# A nanobody against the strand and helix of a DUF1659 domain

A phenylalanine projects from the first strand of this target, a DUF1659 domain-containing protein from Sphingomonadales, toward a neighbouring helix that carries both charged and nonpolar side chains. The binder is a nanobody modelled against strand and helix together. All structures and verdicts on binding here are computed, and none has been tested by experiment.

Target: MSELSFKIGAFNAETRAVSVTFTSGEIVHKRDVNAVLKADGSYDKTATKARVEEVAMGVAHKIDAGVITAAPADPAPSDD

Starting nanobody: EVQLVESGGGLVQAGGSLRLSCVASGIAISNRPMAWYRQPPGNERDWVATIVGGWAIYADSVKGRFTVSRDNAKNTLYLQMNSLEPEDTATYYCWDRNLNIWGQGTLVTVSS

A model of the two together, with the target as the first chain:
């Protein structure tokens, strides 16, 4: 059985999104996910986490399909 | 008449372990998208873990400590909880995504 987890980063009030890092073995996939806001416009951490869980199911599917893969093993630093 | 019945909750010391069971009746659970949620006292239900296809997906707060699995022969979904913390105190619920049905919940209390 494959495992996937995610870590939700800081809420960005300008974009109204959170950064999310999905991890499965050697695969590390990062993307922004639109946050869920409460009626007063504040960040809803619990509802956003539920939304990210839905996104995670899509990430798992894309890993199975070979669309999302591990980075190449060459660790050359980006110098431009 | 599909039912989910959780069991295995109780009082456990911090650092301890507990295994929850969710027995399904009226459906076969194999390959179905199912999840564990928890509701801490005075708070909303919070997602814990999902099992779907060949995948287990975990909330960051429980990764490495909790393991979701199922036994198709027993028609039972499990949540193995290790390294329990007082913050894990909650009523734990089993959920079937396709039918949107919940069990009655099982209370887990972690004492410090």
């Amino acid at each position: 059985m494959s495992e996937l987890s995610f870590k939700i980063g800081a809420f960005n009030a300008e974009t109204r999104a959170v950064s999310v890092t999905f991890t499965s073995g050697e695969i590390v996939h990062k993307r922004d996910v639109n946050a869920v806001l409460k009626a007063d416009g504040s960040y809803d951490k619990t509802a956003t986490k539920a939304r990210v869980e839905e996104v995670a199911m899509g990430v798992a599917h894309k890993i199975d399909a070979g669309v999302i893969t591990a980075a190449p093993a060459d660790p050359a630093p980006s110098d431009d | 008449e599909v039912q989910l019945v959780e069991s295995g909750g109780g009082l456990v010391q911090a650092g301890g372990s507990l295994r929850l069971s969710c027995v399904a009746s009226g459906i076969a659970i194999s390959n179905r998208p199912m999840a564990w949620y928890r509701q801490p006292p005075g708070n909303e239900r919070d997602w814990v873990a999902t099992i779907v296809g060949g995948w287990a997906i975990y909330a960051d707060s429980v990764k490495g400590r909790f393991t979701v699995s199922r036994d198709n022969a027993k028609n039972t979904l499990y949540l193995q909880m290790n390294s329990l913390e007082p913050e894990d105190t909650a009523t734990y619920y089993c959920w079937d995504r396709n039918l949107n049905i919940w069990g009655q919940g099982t209370l887990v209390t972690v004492s410090s």

Numbering is sequential along each chain and follows no antibody scheme. At the start, the nanobody's CDR2 runs beside the target strand, pairing its backbone with S2 and L4, while its W47 rests against the phenylalanine, F6. Each candidate is made from the working design, the best so far, and compared with it.

## The middle of the helix

The first candidate carries T50L, replacing a CDR2 threonine that hydrogen-bonds to the target's E53. The mutation is predicted to be neutral, and the starting sequence remains the working design. Leucine cannot make that bond but touches the target's M57, while binder Y58 and D60 gain backbone bonds to F6, and binder E44 bonds to target T46. These gains may offset the loss.

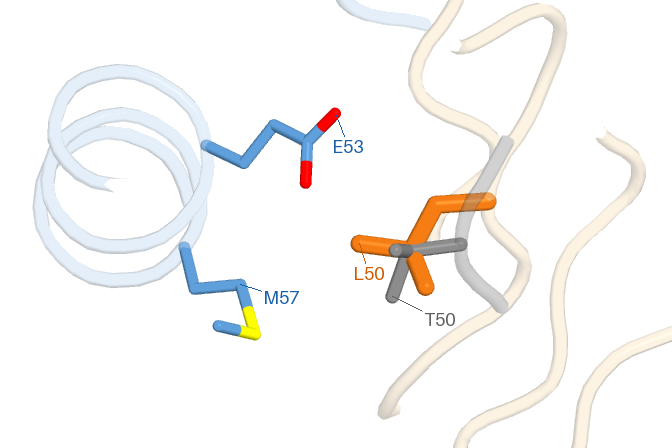
T50L beside target E53 and M57, with the old side chain gray, the new one orange and target residues blue. Each close-up shows one of several predicted models, with close polar atoms joined by dashes; only those that persist from model to model count as bonds in the text.

T50H/Y58E changes the same threonine along with a CDR2 tyrosine that lies against target E3 and pairs its backbone with L4. The predicted effect is strongly negative, and the pair is dropped. No reliable complex emerges. Histidine may crowd the helix, or glutamate may repel E3; the candidate cannot separate these possibilities.

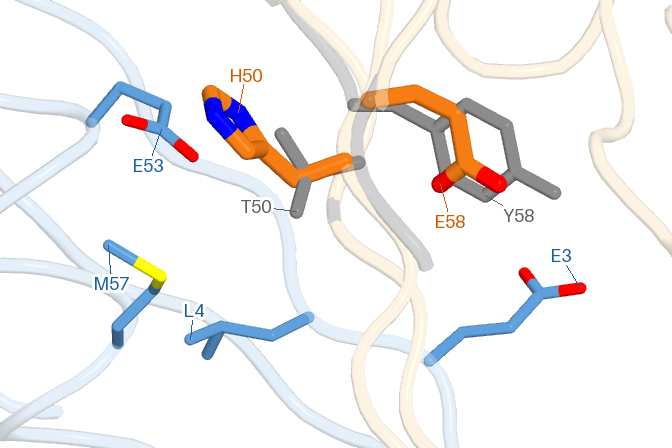
T50H/Y58E laid onto the earlier pose, with target E3, L4, E53 and M57.

In CDR3, R97T replaces an arginine that forms a salt bridge with target E54 and leans on M57. This candidate is less likely to bind, by the model, and is set aside. Its placement becomes uncertain, plausibly because threonine has neither the charge nor the reach to engage the acidic helix.

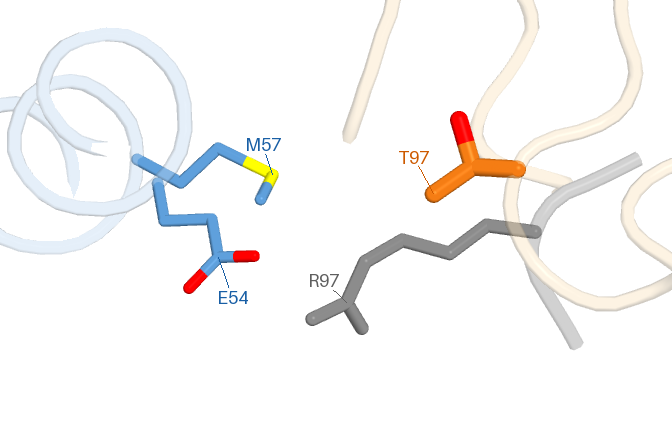
R97T with target E54 and M57.

## CDR2 along the strand

G54Q/Y58L alters binder residues whose backbones bond to target S2 and L4, respectively; the tyrosine also touches E3. The pair is predicted to be tolerated, without displacing the working design. The backbone bonds persist, and leucine takes over the contact with E3. Strand pairing uses main-chain atoms, which probably explains this latitude in side chains.

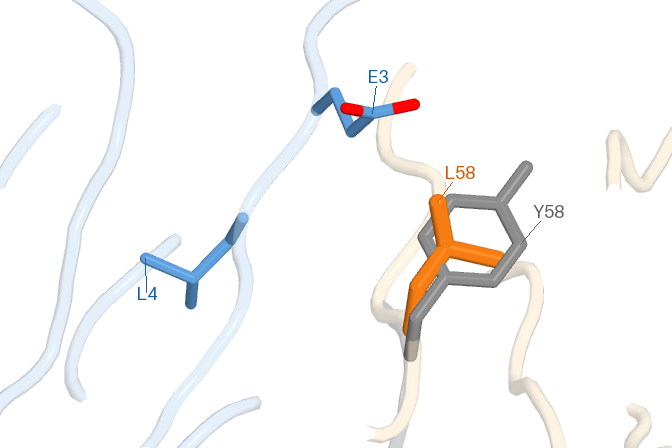
Y58L with target E3 and L4.

Next comes V52T/A56L. The binder's V52 touches target M57, and its A56 touches M1 while pairing with S2 and L4. The predicted effect is positive, and this becomes the working design. Threonine keeps the M57 contact, leucine preserves the pairing and extends to E3, and binder E44 settles against target T46. Fuller coverage of the strand may help, though neither mutation can be credited alone.

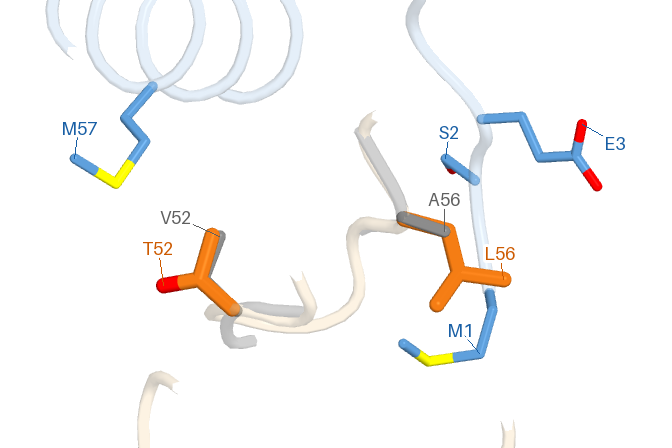
V52T/A56L with target M1, S2, E3 and M57.

A59P replaces a CDR2 alanine that only grazes the target's K49. Proline is predicted to be neutral and is not adopted. Its ring meets F6 and K49, and binder Y58 and D60 form backbone bonds with F6. The added contacts do not explain the lack of improvement.

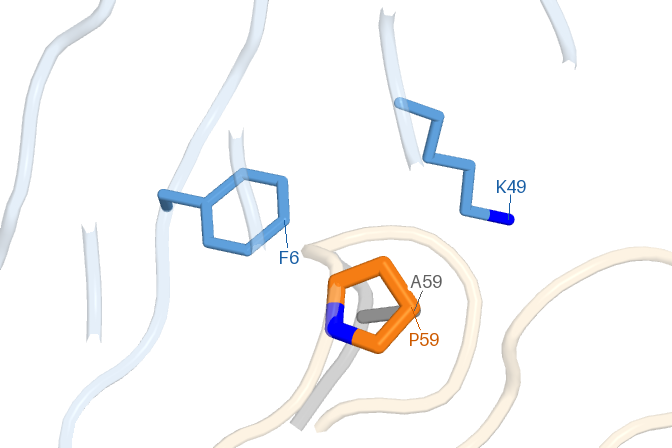
A59P with target F6 and K49.

W55H/I57F changes the CDR2 side chains that lie between strand and helix. W55 touches target S2, E3, L4, S24, A60 and I63 and hydrogen-bonds to D64; I57 touches target L4, F6, A56 and M57. The pair is predicted to be severely damaging and is discarded. The model finds no dependable arrangement. Histidine may underfill the tryptophan's site, phenylalanine may overfill the isoleucine's, or both.

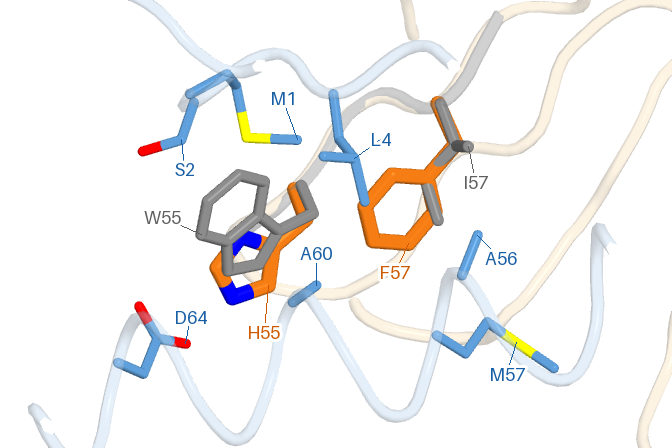
W55H/I57F laid onto the earlier pose, with target M1, S2, L4, A56, M57, A60 and D64.

G54Y/L56A replaces the glycine paired with target S2 and the leucine that covers M1 and E3. It is predicted to be deleterious, so the working design stands. Backbone pairing survives and binder T50 gains contact with M57, but alanine no longer reaches E3. That fits a useful role for leucine, although the bulky tyrosine could also be responsible.

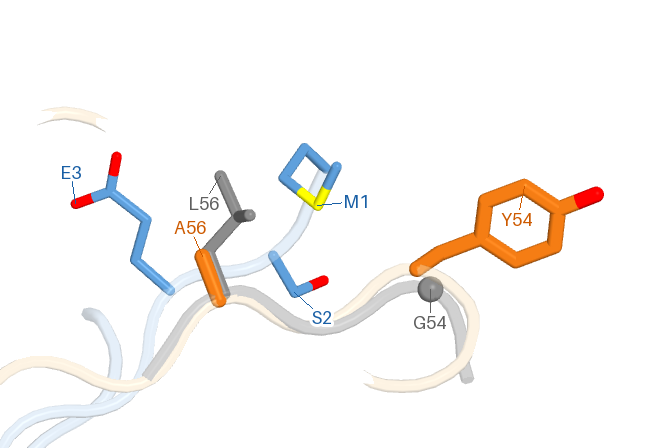
G54Y/L56A with target M1, S2 and E3.

## The loops facing the helix

P33N changes a CDR1 proline with no consistent target contact. The candidate is more likely to bind, by the model, and becomes the working design. Asparagine only brushes target M57, too little to explain the gain; removing proline's backbone constraint may help indirectly. In this design, binder R97 forms salt bridges with both E53 and E54, and binder D60 forms one with target K7.

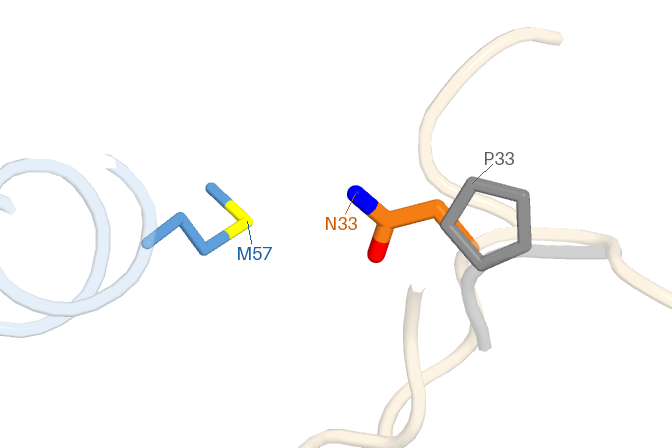
P33N near target M57.

T50L is now tried in this background, again replacing the threonine bonded to target E53. The predicted effect is strongly negative, and threonine stays. Leucine touches M57 as before, and binder D60 gains a backbone bond to F6. However, binder T52 leaves M57, and the R97–E53 and D60–K7 salt bridges disappear. The same mutation was neutral earlier, so its cost seems to depend on context, perhaps on the polar network now gathered around E53.

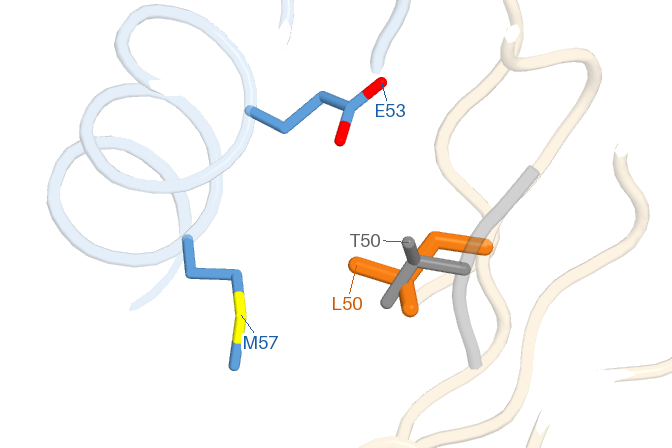
T50L with target E53 and M57.

A59P also returns, where the binder's alanine still skims target K49. It is predicted to be tolerated, and the working design is unchanged. Proline contacts K49, binder W47 bonds to E53, and binder Y58 and D60 pair with F6. Meanwhile, binder I57 loses L4 and the D60–K7 salt bridge opens, so gains and losses may cancel.

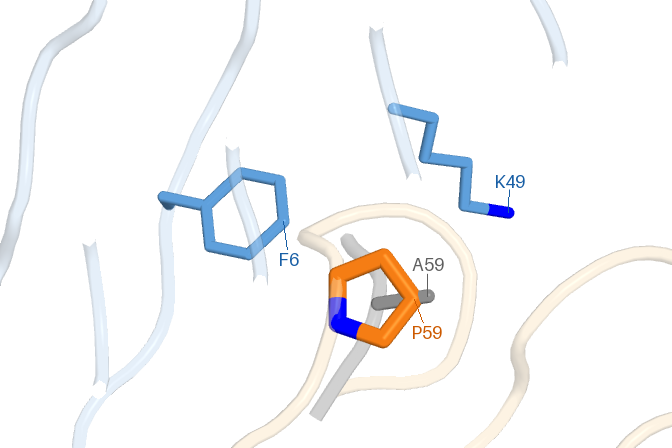
A59P beside target F6 and K49.

R97P removes the arginine that spans target E53 and E54 and rests on M57. The model rates this candidate far less likely to bind, and it is dropped. Proline makes no lasting target contact, and the T52–M57 contact and D60–K7 bridge also go. Loss of the long cationic side chain is a likely cause, possibly compounded by distortion of CDR3.

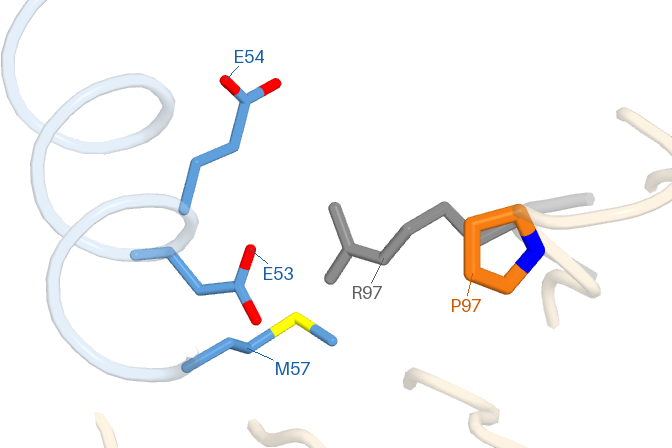
R97P with target E53, E54 and M57.

## Side chains across the strand and helix

W55K changes only the tryptophan that stretches from the strand's first residues to target A60, I63 and D64. It is predicted to be highly deleterious and is not kept. The complex can no longer be modelled with confidence. Lysine could in principle pair with D64, but it lacks the broad ring, which suggests that this site needs surface coverage more than opposite charge.

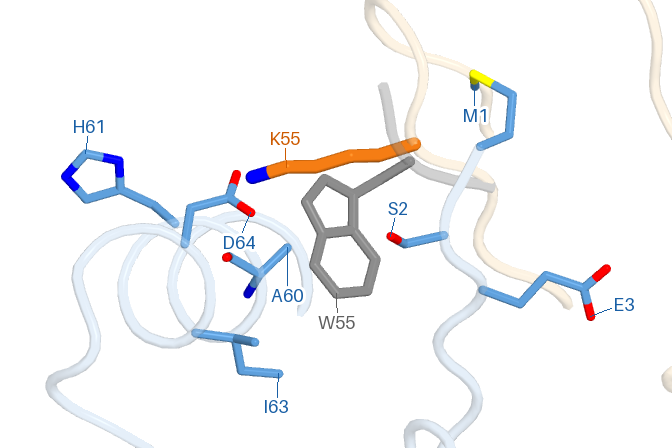
W55K laid onto the earlier pose, with target M1, S2, E3, A60, H61, I63 and D64.

Y58R/R97D replaces the tyrosine beside target E3 and L4 and the arginine engaging E53, E54 and M57. The predicted effect is negative, leaving the working design in place. R58 forms a salt bridge with E3 and backbone bonds with L4 and F6, but D97 makes no stable contact, and the I57–L4 contact and D60–K7 bridge are lost. An acid facing the helix glutamates is the likelier culprit, given the other results at position 97, though it is not tested alone.

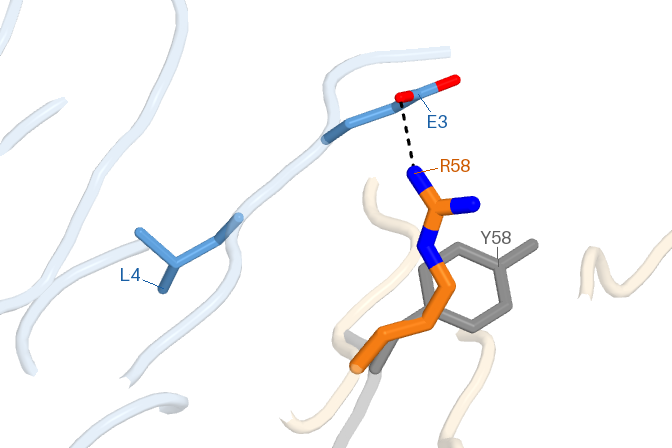
Y58R with target E3 and L4.

T52Y enlarges a CDR2 threonine that touches target M57. The change is predicted to be neutral and is not carried forward. Tyrosine retains M57 and reaches target H61, touching it and forming a hydrogen bond, while the D60–K7 bridge is lost. The position appears to have room for a ring without rewarding one.

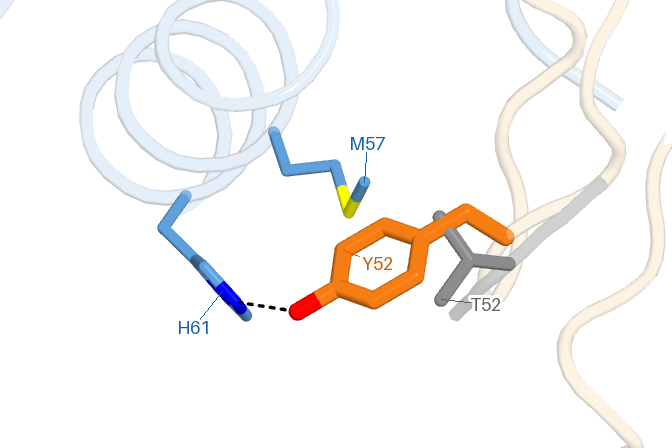
T52Y with target M57 and H61.

R97H again replaces the arginine at target E53, E54 and M57. It is predicted to be damaging, and arginine remains. Histidine hydrogen-bonds to E54 and touches M57, as binder T50 now does too, but it forms no salt bridge. Binder L56 also loses E3, and Y58 loses its bond to L4. A shorter, mostly uncharged side chain seems a poor substitute here.

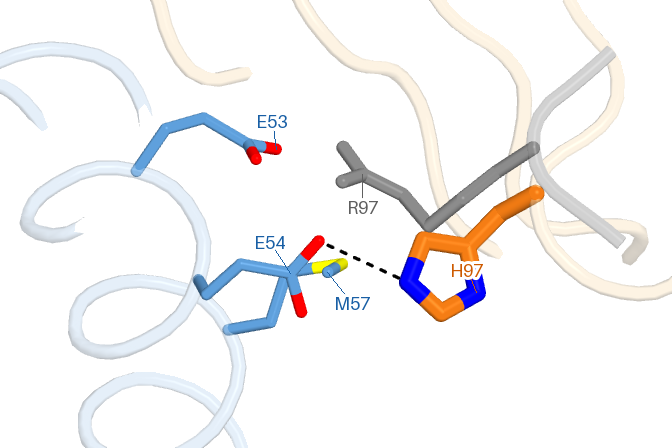
R97H with target E53, E54 and M57.

A59W puts tryptophan in place of the alanine at the fringe of target K49. The mutation is predicted to be strongly advantageous and enters the working design. The ring lies against target F6, I8 and K49, and binder Y58 and D60 pair with F6, while the T52–M57 and W55–S24 contacts and the D60–K7 bridge are lost. Proline produced the same extra pairing without benefit, so the gain probably comes from covering a nonpolar patch that extends to I8.

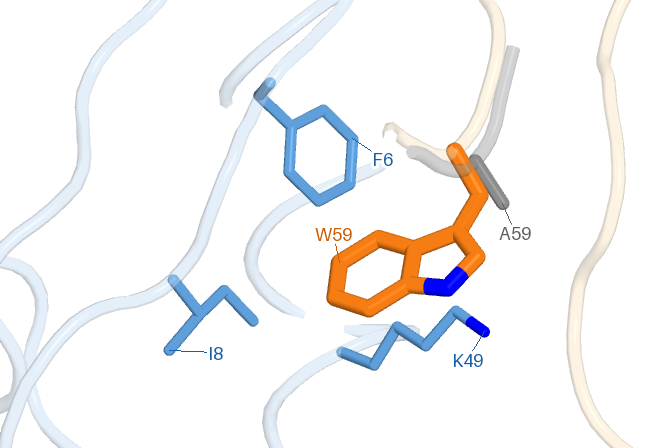
A59W with target F6, I8 and K49.

## The assembled interface

The best design overall carries P33N/V52T/A56L/A59W. Its interface is modelled with confidence, and it is predicted to be far more likely to bind than the starting nanobody.

Final nanobody: EVQLVESGGGLVQAGGSLRLSCVASGIAISNRNMAWYRQPPGNERDWVATITGGWLIYWDSVKGRFTVSRDNAKNTLYLQMNSLEPEDTATYYCWDRNLNIWGQGTLVTVSS

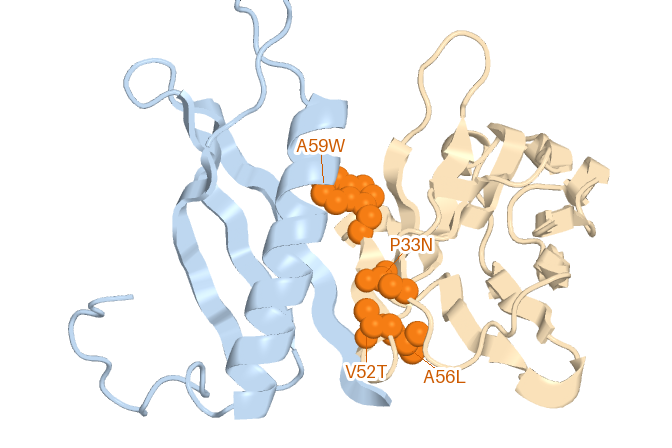
The final complex, with the target pale blue, the binder pale orange and the side chains that differ from the start as orange spheres.

The predictions favor a CDR2 that pairs its backbone with target S2, L4 and F6 and sets large nonpolar side chains between strand and helix. Binder W55 covers the region near target I63 and D64, I57 sits among L4, F6 and M57, and W59 covers F6, I8 and K49. The framework's W47 and D46, never varied, complete the contact around K49.

On the acidic part of the helix, the model prefers a long cation, R97, and a small hydrogen-bonding residue, T50, facing E53. It also favors asparagine over proline at binder position 33, and L56 in combination with T52. Positions 52, 54 and 58 accept some variation. The changes to avoid are giving up the ring of W55, shortening or neutralizing R97, placing acids opposite the target's glutamates, and enlarging T50 once the polar network around E53 has formed.